The target was a rhodanese domain-containing protein from Pseudomonadota.

Target sequence: MSVQQITVQDAFELLKQDQNSALVDVRTFEEFNFVGFVNPSEFTNRLVLLPWQLYPEMQENPEFANNLESSLKEIFGNVDKETKLLFMCRTGGRSNEAANFASNCGYKNCYNIISGFEGSLNNHGQRGKIDGWKACGLPWRQK

Starting minibinder sequence: DAARAELQRRIAELANRYGPEQTADGLRRFFRRRHPELLPPSQEELDLSNPKVAEAAAHFVRVILD

All structures and effects on binding described here were computed from models of the complex, and none was measured.

In simulations, the I64M mutant was predicted to bind far less favorably than the starting design, which served as the baseline. On the binder's third helix, I64 had nestled against target E30, E31, F34 and V35, with its backbone hydrogen bonded to target R90. With methionine, the binder could not be placed reliably. Both residues are hydrophobic, so this site may depend on the compact, branched shape of isoleucine.

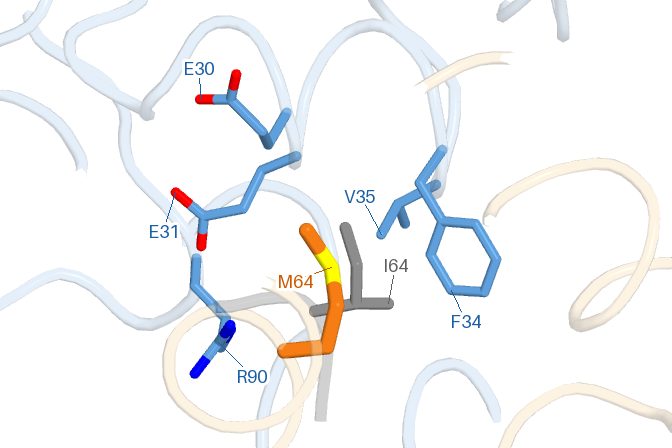
I64M is shown with target E30, E31, F34, V35 and R90, with the old side chain in gray, the new one in orange and the target's residues in blue. Dashes in these pictures mark polar contacts in a single prediction; the discussion ignores those that don't recur across predictions.

The F60Q mutant's predicted hold on the target was far looser than the baseline's. F60, one helical turn before I64, had rested against target E30 and F34, and the mutant had no dependable binding mode. A polar amide is probably a poor substitute for a broad, nonpolar ring beside another phenylalanine.

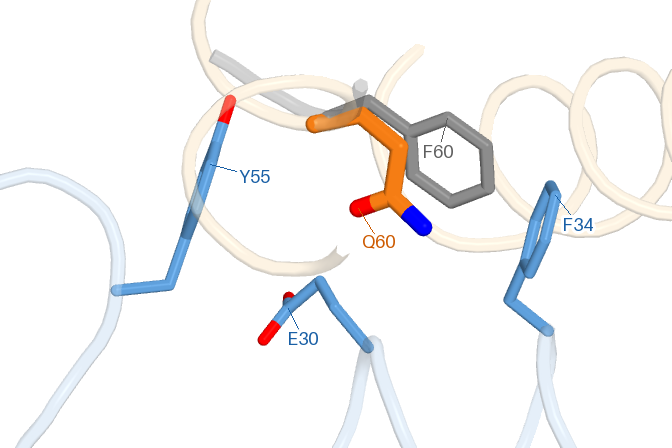
F60Q is shown with target E30, F34 and Y55.

Computationally, the binder carrying I64E bound very unfavorably compared with the baseline. Its position on the target became uncertain. Glutamate would bring a negative charge next to target E30 and E31 while taking hydrophobic cover away from target F34 and V35, and either could have contributed.

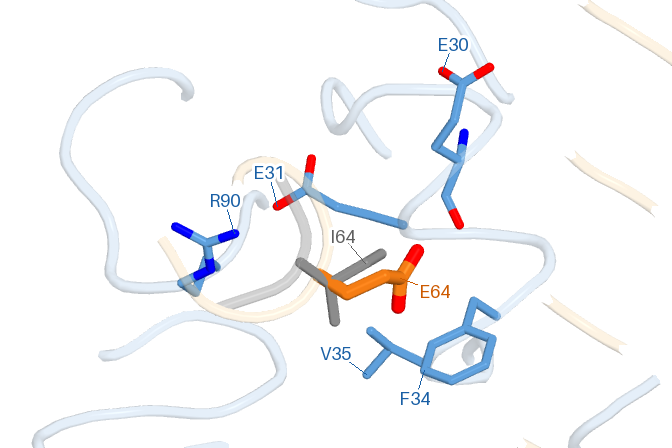
I64E, laid onto the earlier design's pose, is shown with target E30, E31, F34, V35 and R90.

All told, the L65F mutant was predicted to bind more weakly. L65, at the end of the third helix, had only grazed target R90 and R127, and phenylalanine grazed R90 alone. Elsewhere, binder R17 lost its hydrogen bond to the backbone of target G125, binder Y18 drew away from target V35, and binder F60 left target E30. The larger ring may have shifted how the whole binder sat.

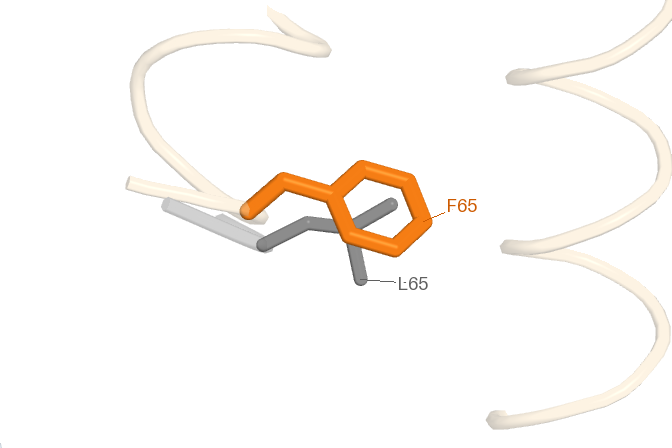
L65F is shown with no target residue near enough to draw.

In the modelled complex, F60S bound much less favorably than the baseline. No trustworthy arrangement of the two proteins emerged. Serine is small and polar, and would likely leave empty much of the space that the ring had filled against target E30 and F34.

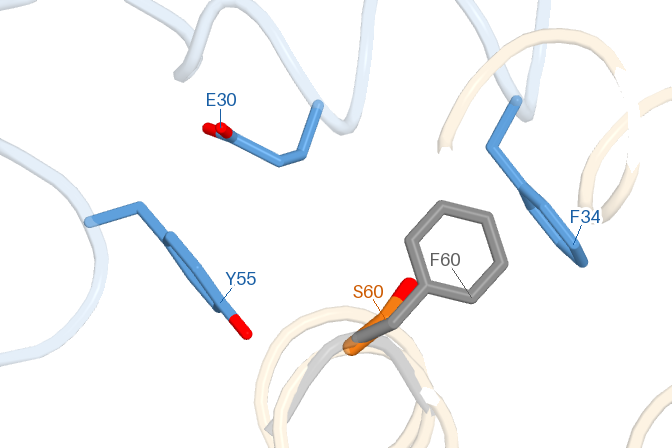
F60S is shown with target E30, F34 and Y55.

Judged against the baseline, the G26A mutant's computed grip was looser. G26, on the binder's second helix, had only brushed target F34, whereas alanine pressed against it. Alanine usually stabilizes a helix better than glycine, but here even a methyl group may have crowded the target's ring. An added contact is not necessarily a useful one.

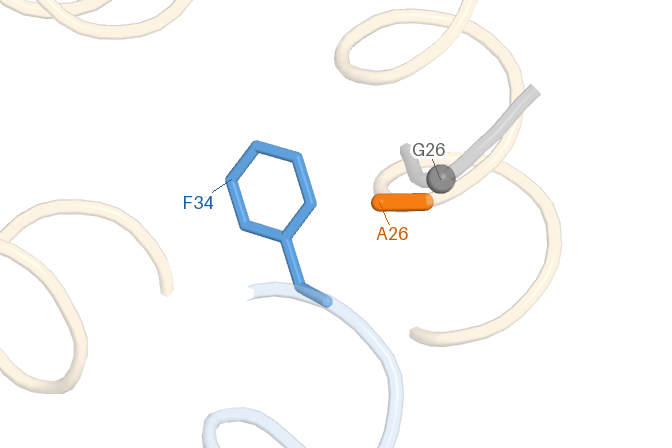
G26A is shown with target F34.

The binder carrying R62Q was computed to bind comparably to the baseline. Neither arginine nor glutamine made lasting contact with the target from this third-helix position. Binder Q22 gained side-chain contact with target F34 and a hydrogen bond to its backbone, while binder H35 lost its hydrogen bond to target Y55. These changes may have offset each other, and the mutation was not kept.

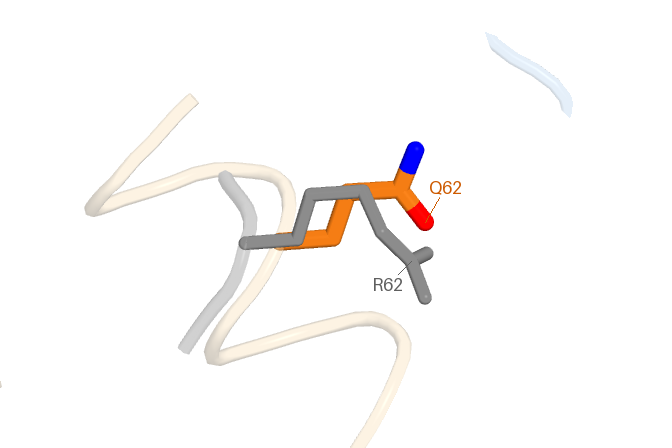
R62Q is shown with no target residue near enough to draw.

Overall, L65D weakened predicted binding. Where leucine had lightly touched the target's arginines, the new residue formed a backbone hydrogen bond to target R90. However, binder F60 lost contact with target E30, and binder V63 with target E31. The new bond apparently did not make up for a less snug fit along the third helix.

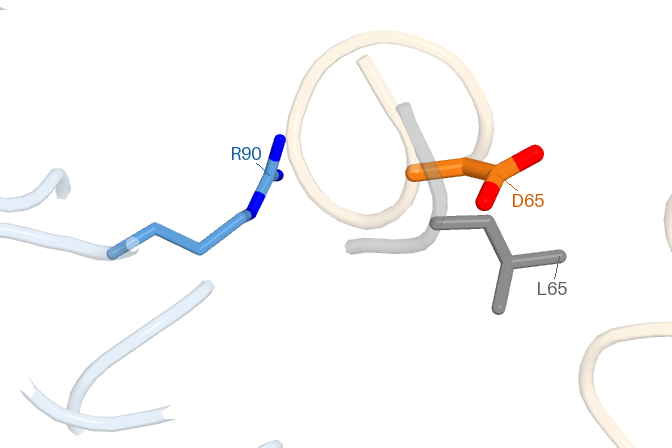
L65D is shown with target R90.

Simulations predicted that the F60V mutant would bind far less favorably than the baseline. As with glutamine and serine, the model could not settle on a placement. Valine is hydrophobic, so that property alone was not enough. The three substitutions together suggested that reaching target E30 and F34 takes the size and flat face of a ring.

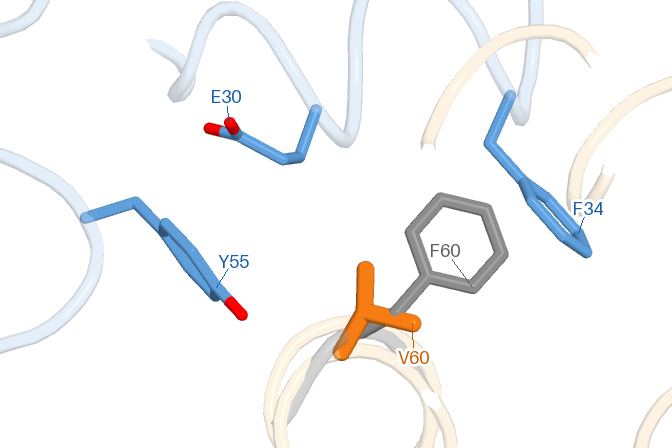
F60V is shown with target E30, F34 and Y55.

The F30G mutant's predicted hold was neither firmer nor looser than the baseline's. Binder F30, on the second helix, had lain against target E30 and Y55, and glycine gave up both contacts. Binder H35 and H59 also lost their interactions with target Y55. In exchange, the backbone of binder F60 hydrogen bonded to that tyrosine, and binder R62 bonded to the backbone of target P56. The interface seemed able to rearrange around the missing ring, and the baseline stayed unchanged.

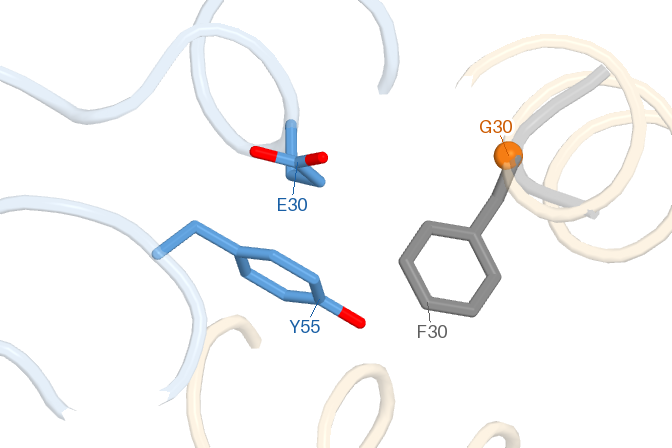
F30G is shown with target E30 and Y55.

The binder carrying R34E was computed to bind unfavorably compared with the baseline. Binder R34, at the end of the second helix, had formed a salt bridge with target E30 and leaned on target Y55. Glutamate kept the tyrosine contact but set a negative charge beside E30. Turning attraction into repulsion was the likely cost.

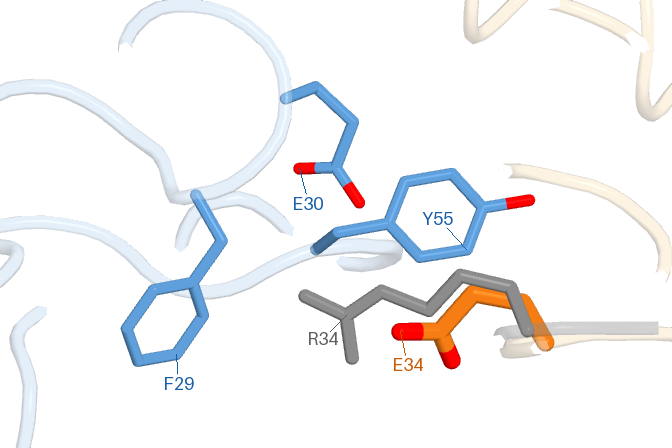
R34E is shown with target F29, E30 and Y55.

On the whole, the Y18W mutant was expected to bind much more weakly. On the binder's first helix, Y18 had covered target F34 and V35 and hydrogen bonded to target E118. The mutant could not be positioned with any certainty. Tryptophan is bulkier and lacks the hydroxyl, so it may have spoiled both the fit and the bond.

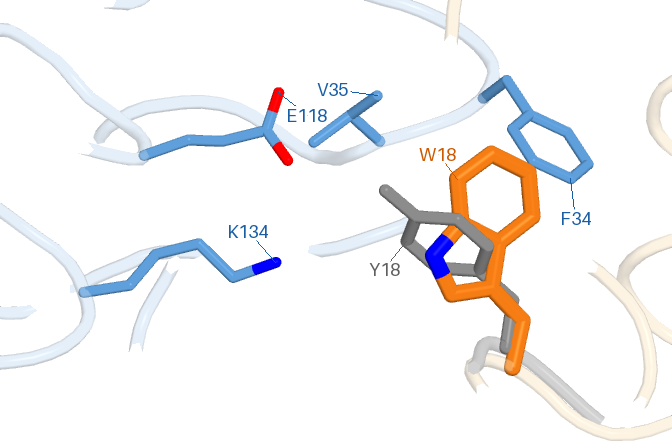
Y18W, laid onto the earlier design's pose, is shown with target F34, V35, E118 and K134.

In simulations, F30H was predicted to bind more favorably than the baseline. Histidine preserved phenylalanine's contacts with target E30 and Y55 and added a hydrogen bond to Y55. Binder Q22 engaged target F34, and binder R62 bonded to the backbone of target P56. Meanwhile, binder R29 and H35 lost their hydrogen bonds to target N33 and Y55, respectively, and binder I64 moved off target E30.

The Q22 and R62 contacts had each appeared before without a net gain, so a ring that could also hydrogen bond was a plausible source of the improvement. F30H was carried forward in the new baseline.

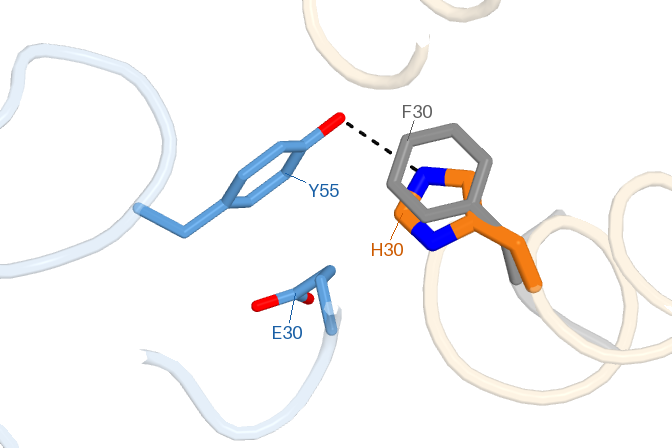
F30H is shown with target E30 and Y55.

Judged against this baseline, the H59N mutant's predicted hold was firmer. On the third helix, asparagine sat against target Y55 and P56 just as histidine had, so the contacts did not explain the gain. The smaller polar side chain may simply have fitted this target loop more comfortably. H59N joined F30H in the baseline.

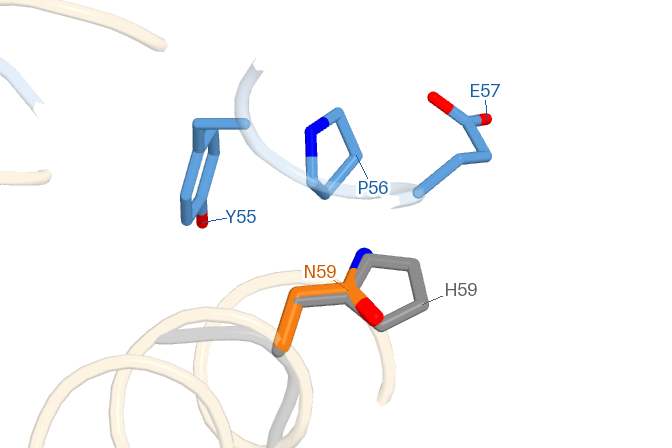
H59N is shown with target Y55, P56 and E57.

Computationally, the binder carrying N59L fared worse than the baseline. Leucine stayed against target P56 but lost the contact that asparagine had with target Y55. The two side chains are similar in size, which suggested that asparagine's flat, polar amide mattered as well as its compactness.

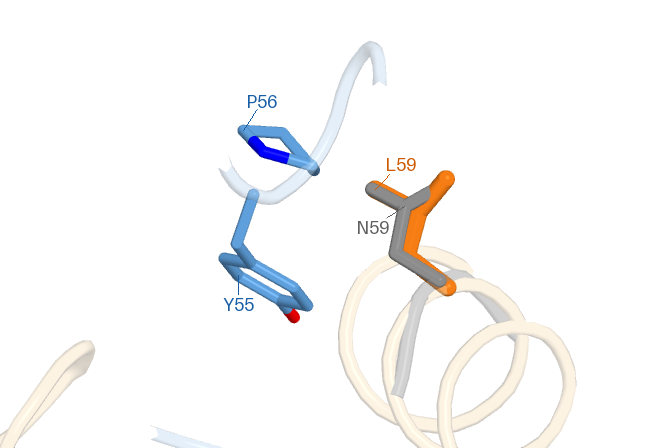
N59L is shown with target Y55 and P56.

Taken as a whole, the V63K mutant was predicted to bind far more weakly. In the baseline, this third-helix valine was tucked among target T28, E31, Y55 and M58, with its backbone hydrogen bonded to target R90. Lysine left the complex without a reliable geometry. Although it could in principle pair with E31, its long, charged side chain was probably too much for such an enclosed site.

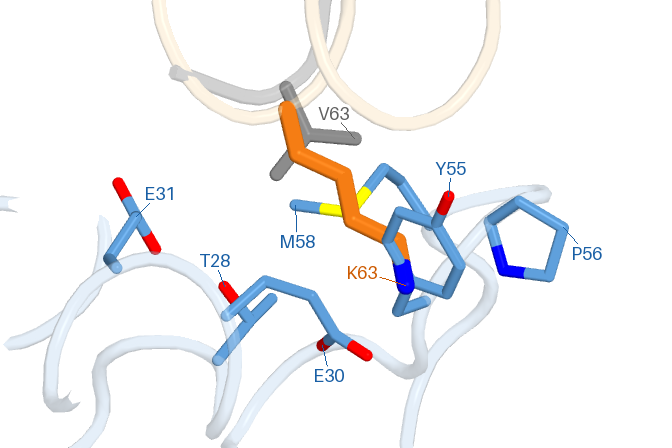
V63K, laid onto the earlier design's pose, is shown with target T28, E30, E31, Y55, P56 and M58.

In the modelled complex, L65E bound far less favorably than the baseline. Leucine had skimmed target R90 and R127, while glutamate skimmed only R90 and formed no salt bridge. Binder Q22 also stopped resting against target F34. These small changes did not account for so large a drop. Since phenylalanine and aspartate had also fared worse, leucine may help shape the end of the helix.

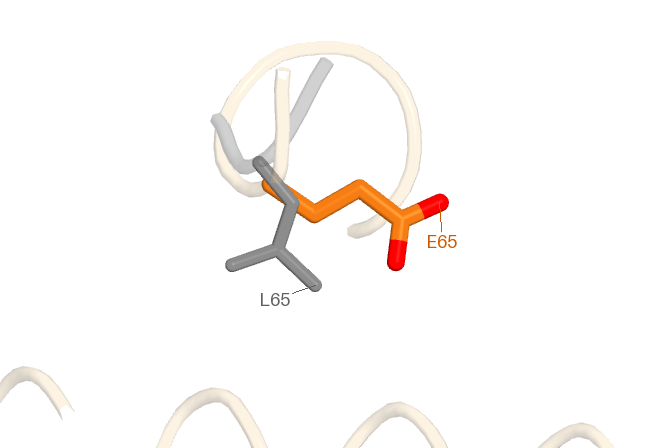
L65E is shown with no target residue near enough to draw.

The I64Y mutant's computed grip was much looser than the baseline's. Isoleucine had fitted against target E31, F34 and V35 while its backbone bonded to target R90, and tyrosine yielded no credible placement. With a flexible, an acidic and an aromatic replacement all strongly disfavored, the site appeared to select closely for shape.

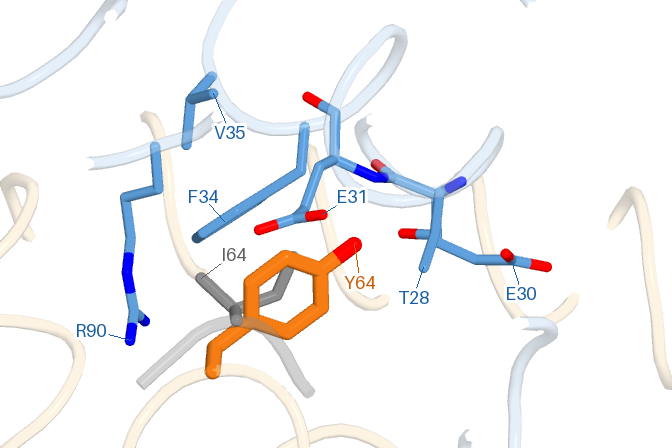
I64Y is shown with target T28, E30, E31, F34, V35 and R90.

By computation, the binder carrying R62L bound unfavorably compared with the baseline. R62 had been hydrogen bonding to the backbone of target P56, and leucine made no persistent contact. Losing that bond was a likely cause. Glutamine had been tolerated here, but it is polar and was tried before the baseline had this bond.

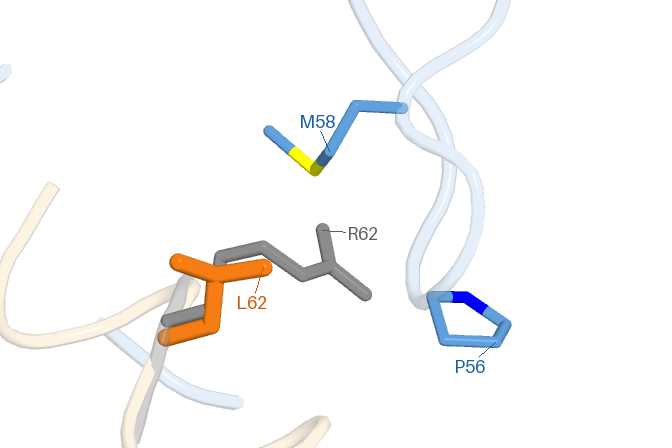
R62L is shown with target P56 and M58.

The best design was F30H/H59N. It was predicted to bind far better than the starting design, with a confidently modelled interface.

Final sequence: DAARAELQRRIAELANRYGPEQTADGLRRHFRRRHPELLPPSQEELDLSNPKVAEAAANFVRVILD

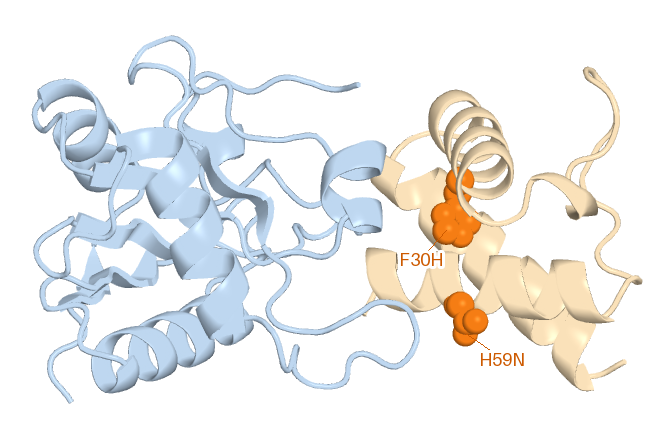
The whole final complex is shown with the target in pale blue, the binder in pale orange and the side chains that differ from the start as orange spheres.

The predictions favored a close hydrophobic fit around the target helix bearing E30, E31, F34 and V35. The binder supplied it with a large ring at F60, compact branched side chains at V63 and I64, and Y18, which also hydrogen bonded to target E118. Binder L14 and Q22 flanked target F34, and glycine at position 26 appeared to leave that ring room. The backbone of binder V63, I64 and D66 held target R90.

Around target E30, Y55 and P56, the predictions favored polar side chains on the binder: a hydrogen-bonding ring at H30, a small amide at N59, and arginine at position 62 to reach the backbone of P56. Binder R33 and R34 provided positive charge to pair with target E30.

The calculations argued against shrinking binder F60, enlarging G26, Y18 or V63, reshaping I64, putting acids beside target E30 and E31, and using leucine at binder position 59 or 62. They also favored keeping binder L65, even though it made little contact with the target.